The target is the UVR domain-containing protein from Spirochaetota bacterium, possibly a single domain of it: MLQYRPYIRRMNAISKAMVLLGKEDTSRAMKELEKGMADIEALPPVSTAIFEFEKIRSIQHISQVISQMKSAESGSQVMKGFKERLSEELSRAIESEDYERAAGIRDRLRKLS

The starting minibinder is: SEEEEKFARFYFILYALETLEKEEELLKGYKKALKSSDSEEYREFYNPKIEKIIDEIESNIKNFKEFLKKEA

Folding the sequences together gives this model.
């Protein structure tokens, strides 16, 4: 259970940053994400491979979220990547014959049009 | 500009919805672990640590919901 603290701390940083993004305070949102990476680095170690894996993965993920927030000024680029991800999920849902999930994804894509 | 902000918000709305579902499942798991009792000694040592983690997950859930409420 303690080996997942890097993941939980990652979600704390991201969730706080998203609240600030909703208040249009991107500068503070970026600072919360950077603080989150520092806090994960400072976590007391747990002697499991899972802890170290989640630590590295969590720092990488926060870096990706920072990149997404910086790319937000290029709305067409973000929207294109988002539509492509949903289209891939739609294709996978159809391949696995999960037509309820496919219908939900299709409805989300229609709202983007 | 305004169109670009709407598109960025869609990314984070979908991120929050997907992540919120995972966080609520994680919360259930930790609450179940808190109820699971191997011994009184185990409960006294681990329950405070598990309760701290539960508080953090609940805070994360609250923040994701706050973001979604603002965007709705």
């Amino acid at each position: 259970m303690l080996q997942y603290r890097p993941y939980i701390r990652r979600m704390n940083a991201i969730s706080k940053a998203m609240v600030l993004l909703g208040k249009e305070d991107t500068s503070r949102a970026m600072k919360e994400l950077e603080k989150g990476m520092a806090d994960i680095e400072a976590l007391p170690p747990v002697s499991t491979a899972i802890f170290e894996f989640e630590k590295i993965r969590s720092i990488q993920h926060i870096s990706q979220v920072i990149s997404q927030m910086k790319s937000a000024e290029s709305g067409s680029q973000v929207m294109k990547g988002f539509k492509e991800r949903l289209s891939e999920e739609l294709s996978r849902a159809i391949e696995s014959e999960d037509y309820e999930r496919a219908a939900g994804i299709r409805d989300r894509l229609r709202k983007l049009s | 500009s305004e169109e670009e902000e709407k598109f960025a918000r869609f990314y984070f709305i979908l991120y929050a919805l997907e992540t919120l579902e995972k966080e609520e499942e994680l919360l259930k798991g930790y609450k179940k672990a808190l109820k699971s009792s191997d011994s009184e000694e185990y409960r006294e040592f681990y329950n405070p640590k598990i309760e701290k983690i539960i508080d953090e997950i609940e805070s994360n859930i609250k923040n994701f919901k706050e973001f979604l409420k603002k965007e709705a």

Every structure and binding outcome here is a computed prediction rather than a measurement.

What does F10->Y + E71->H do to the starting design? Predicted affinity falls, so the start remains the current lead. The binder's F10, on its first helix, rests against the target's M79 and L112, while E71, at the end of its second helix, only grazes the target's G22. A tyrosine hydroxyl may be unwelcome among those greasy side chains, but the variant cannot be placed reliably, so that is a guess.

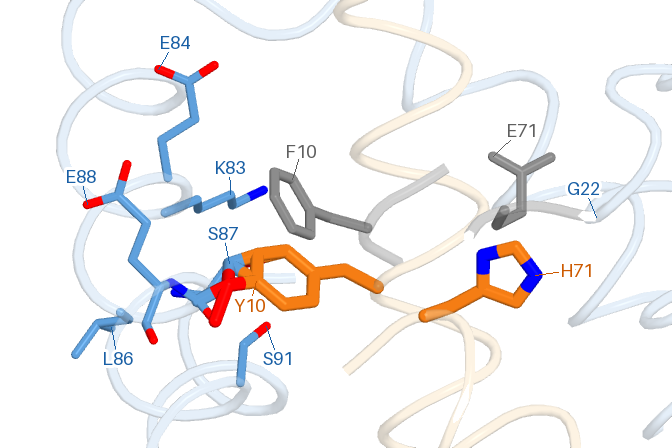
F10->Y + E71->H near the target's G22, K83 and L86, with old side chains gray, new ones orange and target residues blue. Only one of the repeated predictions is pictured each time, with dashes for its possible hydrogen bonds; the text follows the consensus of the predictions, so the two can differ.

How does R9->K + Y15->F fare? Computed binding goes up, and this variant becomes the current lead. Both edits are on the first helix. The binder's R9 forms a salt bridge with the target's E24, whereas K9 has no lasting contact in this model. F15 keeps the tyrosine's contacts with the target's I14 and H61 and adds M11. Dropping the hydroxyl plausibly suits this largely nonpolar patch, though the two edits are not tested separately.

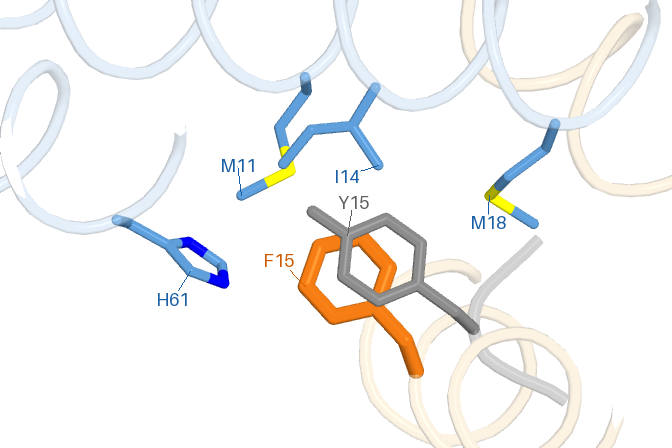
Y15->F beside the target's M11, I14, M18 and H61.

What about I53->M + E56->R, on the second helix? Predicted affinity falls sharply, and no dependable pose emerges. In the current lead, the binder's I53 lies against the target's R5, and its E56 forms salt bridges with the target's R5 and R9 while touching I8 and N12. An arginine at 56 would face two other arginines, so charge repulsion is a likely contributor.

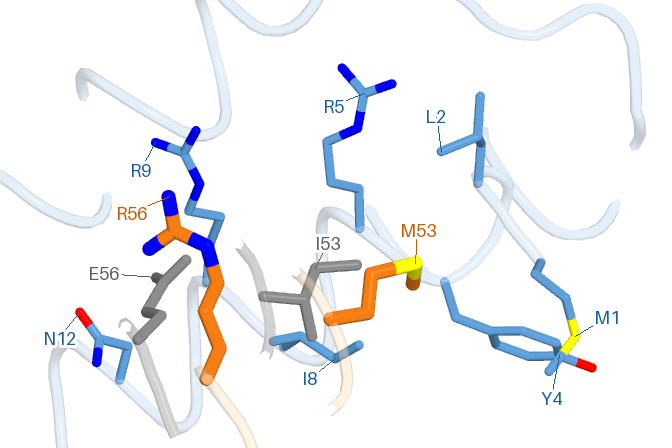
E56->R + I53->M near the target's R5, I8, R9 and N12.

Where does E4->G + E21->M + Y30->A take the design? Computed binding goes far down, with the placement left uncertain. The binder's E4 touches the target's A72, and its E21 has no regular partner. Its Y30 hydrogen-bonds to the backbone of the target's M1 and leans on M1 and I8. Alanine can supply neither that bond nor that bulk, and glycine tends to loosen a helix, so either edit could be costly.

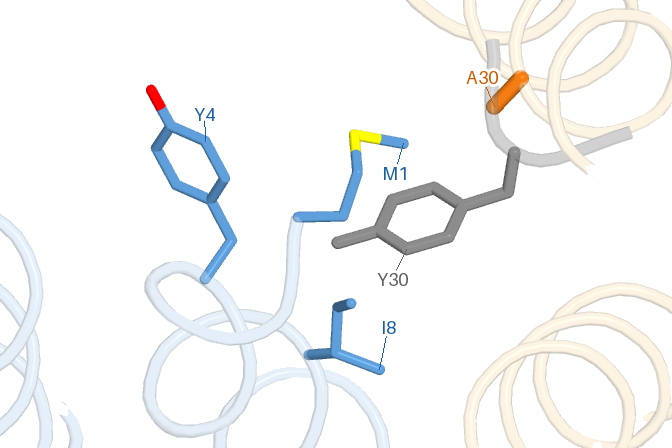
Y30->A laid onto the earlier design's pose, with the target's M1, Y4 and I8.

What happens with F64->L + E66->S? Predicted affinity drops steeply, and the complex has no convincing model. On the binder's second helix, F64 covers the target's S15 and M18, and E66 lies against the target's V19. Both replacements are smaller and may leave this stretch of target helix poorly covered.

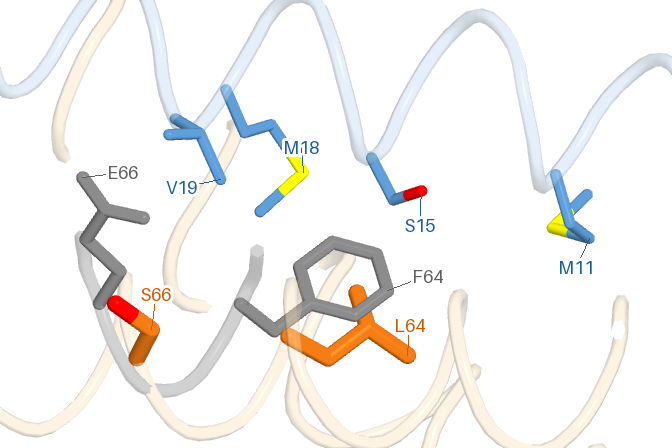
F64->L + E66->S by the target's M11, S15, M18 and V19.

How does E56->R behave when paired with F67->Y? Computed binding goes down a long way, again without a trustworthy pose. The binder's F67 sits on the target's M18, where a hydroxyl offers no obvious benefit. Both variants carrying arginine at 56 fare badly, which supports the idea of repulsion from the target's R5 and R9, although neither isolates it.

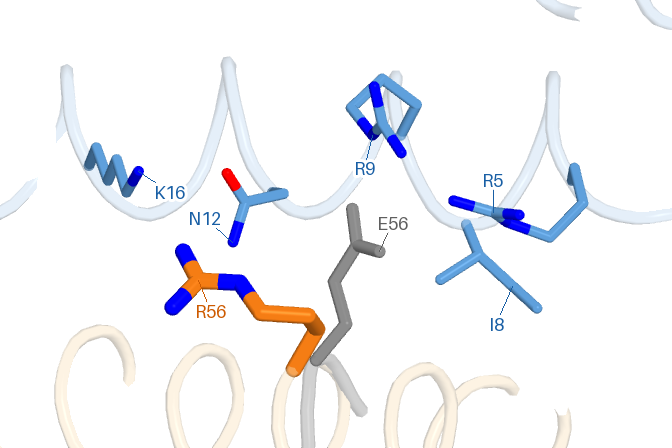
E56->R laid onto the earlier design's pose, with the target's R5, I8, R9 and N12.

What comes of F12->L + L14->V? Predicted affinity falls, and the binder's position becomes unclear. Its F12 spans the target's M18, L21 and V65, and its L14 reaches the target's F82 and L86. The new side chains are still hydrophobic but smaller, so they may fill less of the space. Valine is also less suited to a helix than leucine.

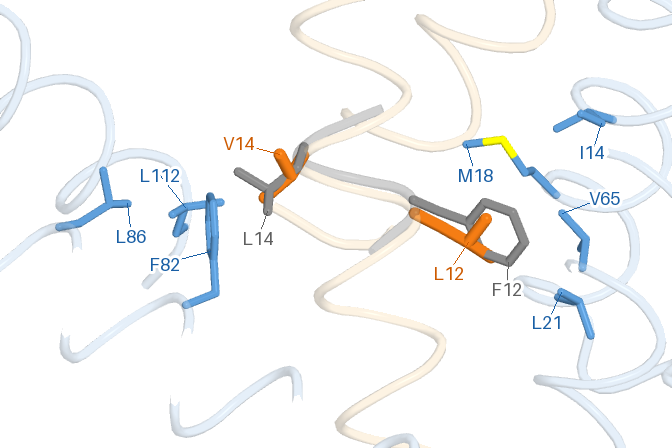
F12->L + L14->V among the target's M18, L21, V65, F82 and L86.

And E4->I + Y11->N + N63->Q? This brings a large fall in predicted affinity and no reliable pose. In the current lead, the binder's E4 touches the target's A72, while Y11 hydrogen-bonds to the target's H61 and meets V65 and F82. The binder's N63 hydrogen-bonds to the target's S15 and contacts V19. Asparagine at 11 gives up the aromatic ring, and the longer glutamine at 63 may misalign its amide.

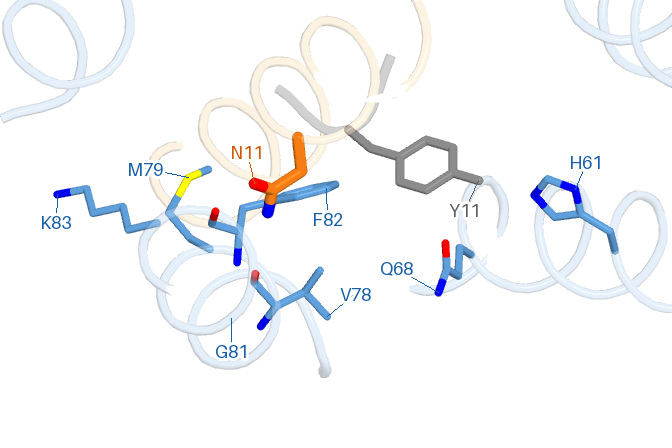
Y11->N laid onto the earlier design's pose, with the target's H61, Q68 and F82.

What is the effect of E56->I + K70->I? Predicted affinity rises substantially, making this the current lead. The binder's I56 gives up the salt bridges to the target's R5 and R9 but keeps contact with I8 and N12. Where K70 only brushed the target's K23, I70 settles against G22 and K23, and the binder's E66 gains a salt bridge to that lysine.

Those arginine salt bridges are evidently dispensable in the model. Isoleucine at 56 may suit the target's I8 without bringing a repelling charge, while the edit at 70 removes a positive charge beside the target's K23. How the gain divides between them is unknown.

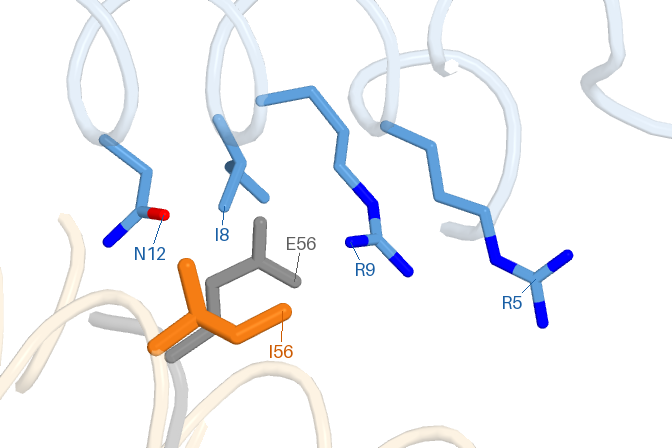
E56->I beside the target's R5, I8, R9 and N12.

How does the design respond to E23->I + L26->F + Y30->L? Computed binding goes down sharply, and the pose is in doubt. These first-helix residues face the target's N-terminal end. E23 hydrogen-bonds to the target's Y7 and touches M11, L26 meets the target's Y7 and I8, and Y30 bonds to the backbone of its M1. The replacements can make neither hydrogen bond, and phenylalanine may crowd the space between them.

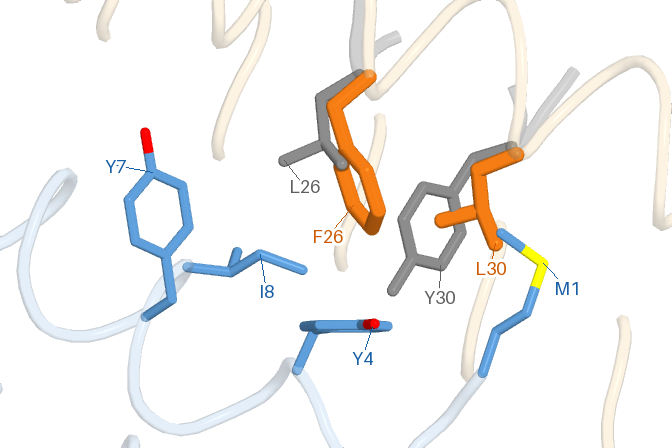
Y30->L + L26->F laid onto the earlier design's pose, with the target's M1, Y7 and I8.

What does F7->N + Y30->L + I70->D bring? Predicted affinity falls heavily, and the binder shifts on the target. Its F7 had rested on the target's M79, but N7 merely skims S74 and G75. L30 loses the tyrosine's hold on the target's M1 and I8, and D70 loses G22 and K23. The binder's unchanged L26 also leaves the target's Y7 and I8. Weakening three widely spaced contacts together may explain the movement.

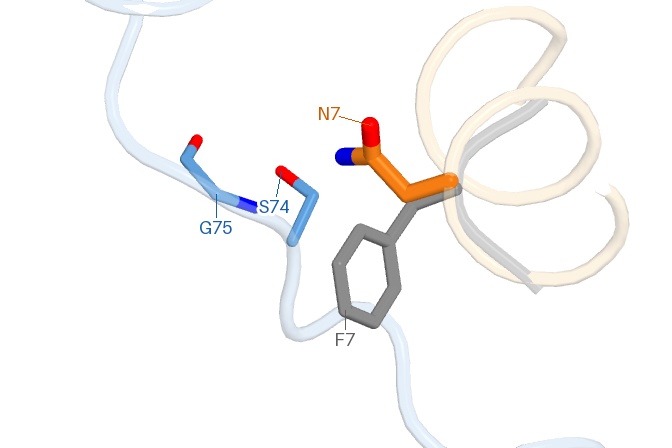
F7->N with the old binder laid onto the new pose, near the target's S74 and G75.

What happens with F12->K + L26->Y? There is a steep drop in computed binding, and no credible placement. The binder's F12 is surrounded by the target's M18, L21, V65 and M69, a hydrophobic setting where burying a lysine should be expensive. Tyrosine at 26 also adds bulk where leucine fits against the target's Y7 and I8.

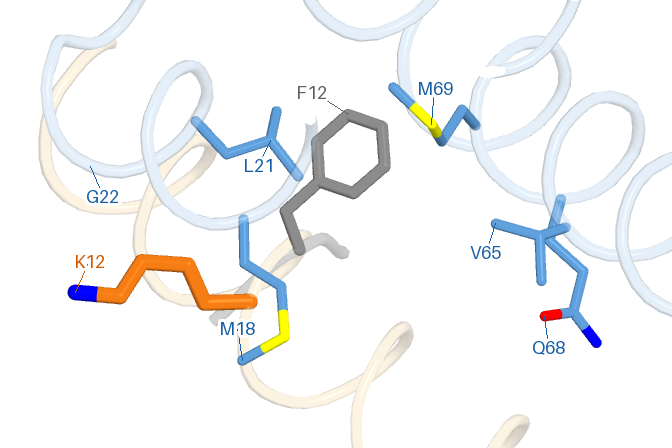
F12->K among the target's M18, L21, V65 and M69.

How about L14->M + Y30->I + F64->H? Predicted affinity ends up much lower, with the pose unresolved. In the current lead, the binder's L14 touches the target's F82, Y30 holds the target's M1 and I8, and F64 covers its S15 and M18. Methionine is a mild change, but isoleucine cannot make the tyrosine's hydrogen bond, and histidine brings a polar ring to a methionine surface.

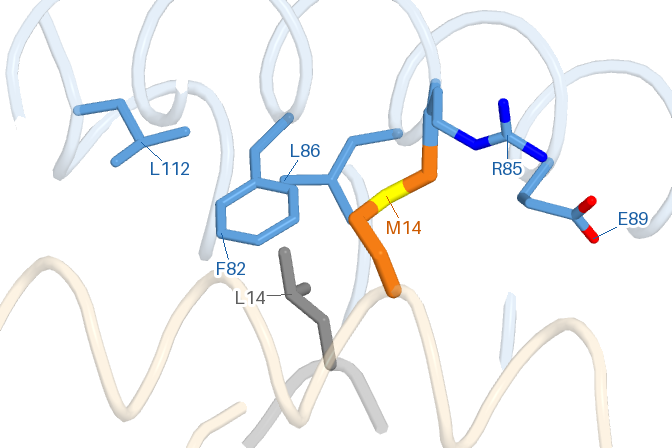
L14->M near the target's F82, L86 and L112.

Where does A16->L + L26->A + N63->L lead? Computed binding goes far down, and the binder adopts a different pose. Its L16 now presses on the target's M18, which alanine only grazed. L63 also moves onto M18, giving up the asparagine's hydrogen bond to the target's S15 and its contact with V19. A26 no longer holds the target's Y7 and I8. The added hydrophobic contact apparently cannot make up for what is lost.

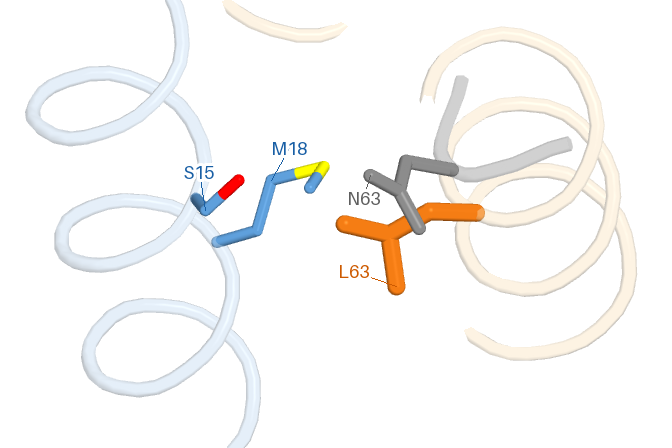
N63->L with the old binder laid onto the new pose, beside the target's S15 and M18.

What do E5->M + A8->L + K52->E achieve? Predicted affinity rises, and the variant takes over as the current lead. Near the start of the binder's first helix, E5 and A8 had no consistent contacts. Now M5 reaches the target's L21 and A72, and L8 nestles against its L21, Q68 and M69, extending the hydrophobic patch around the binder's F12.

On the second helix, K52 sat close to the target's like-charged R9, whereas E52 forms salt bridges with both R5 and R9. Better packing and better charge matching could each contribute.

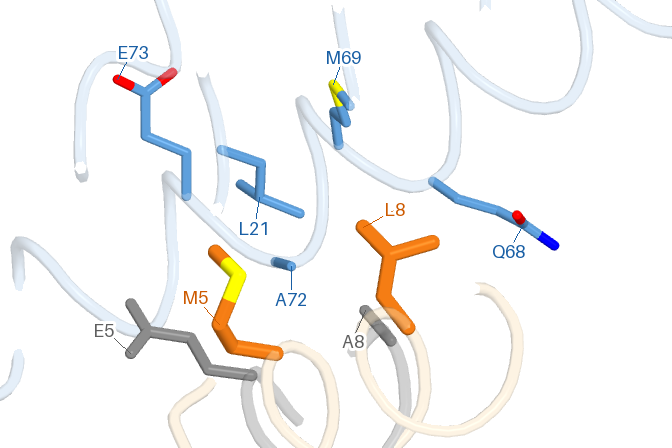
A8->L + E5->M with the old binder laid onto the new pose, near the target's L21, Q68, M69 and A72.

How does Y30->I + F64->W compare? Computed binding goes down, so the current lead stands. The binder's W64 keeps the phenylalanine's contacts with the target's M11, S15 and M18 and adds I14. I30 still touches the target's M1, but loses the backbone hydrogen bond and I8. Elsewhere, the binder's first few residues gain contacts, while its F15 loses the target's I14 and its E23 loses the bond to Y7. The larger ring may displace its neighbors, though losing the tyrosine could also account for the fall.

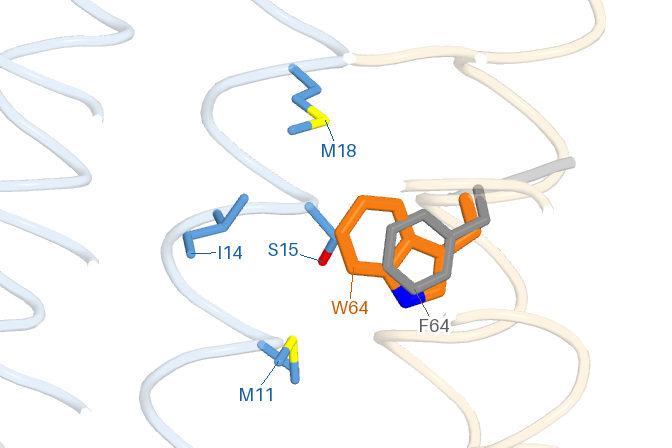
F64->W with the old binder laid onto the new pose, among the target's M11, I14, S15 and M18.

What follows from E23->I + E66->G? Predicted affinity falls markedly, and the pose moves. The binder's I23 touches the target's Y7 and M11 but cannot hydrogen-bond to Y7 as glutamate did. G66 gives up both the contact with the target's V19 and the salt bridge to K23, and may destabilize its helix. The binder's M5 and F12 also lose the target's A72 and M69, respectively.

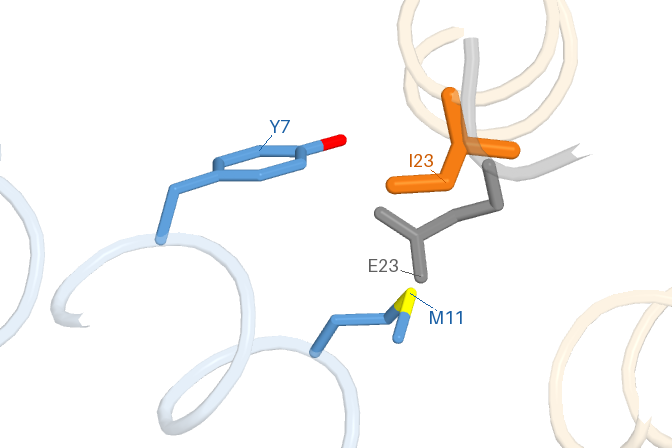
E23->I beside the target's Y7 and M11.

And what of L8->M + E52->N? Computed binding goes down by a wide margin, leaving no dependable pose. The binder's L8 fits against the target's L21, Q68 and M69, where a more flexible methionine may sit less snugly. Neutral asparagine at 52 cannot keep the salt bridges to the target's R5 and R9. These modest changes do not clearly explain so large a fall.

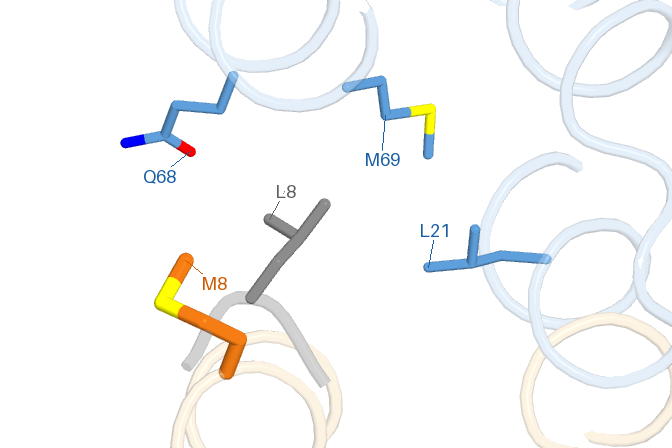
L8->M laid onto the earlier design's pose, with the target's L21, Q68 and M69.

The best design overall carries R9->K + Y15->F, E56->I + K70->I and E5->M + A8->L + K52->E. Its predicted affinity is far above that of the start, and its interface is modeled with confidence. Its sequence is: SEEEMKFLKFYFILFALETLEKEEELLKGYKKALKSSDSEEYREFYNPKIEEIIDIIESNIKNFKEFLKIEA

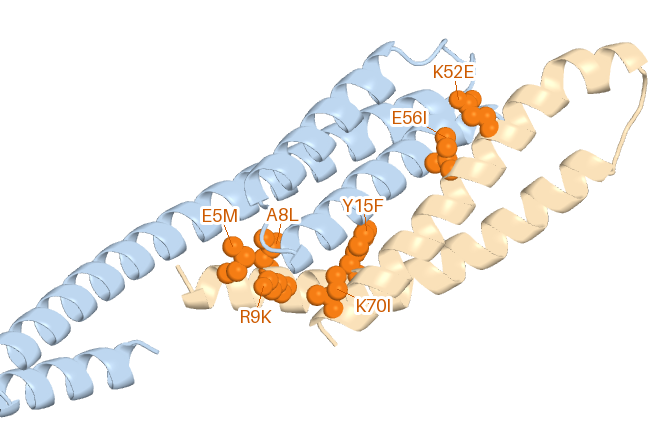
The whole final complex, with the target pale blue, the binder pale orange and the side chains that differ from the start as orange spheres.

So what does this target want from a binder? Edits always come in groups here, so lessons about single positions are inferences. The predictions favor a hydrophobic stripe along the binder's first helix, with M5, L8, F12 and F15 covering the target's M11, I14, M18, L21, V65, M69 and A72. On the second helix, they favor isoleucines at 53, 56 and 57 around the target's I8, phenylalanines at 64 and 67 over its M18, and isoleucine at 70 against its G22.

They also favor well-placed polar partners. The binder's Y11, E23, N60 and N63 hydrogen-bond to the target's H61, Y7, N12 and S15, respectively, and its Y30 bonds to the backbone of the target's M1. The binder's E52 pairs with the target's R5 and R9, its E66 with K23, and its K9, in the final model, with E24.

The predictions argue against positive charge at binder positions 52 and 56, against smaller or more polar side chains at 12 and 64, and against resizing L26 or replacing Y30. Added hydrophobic bulk looks most useful where the binder makes little contact, and least useful where it displaces a hydrogen bond.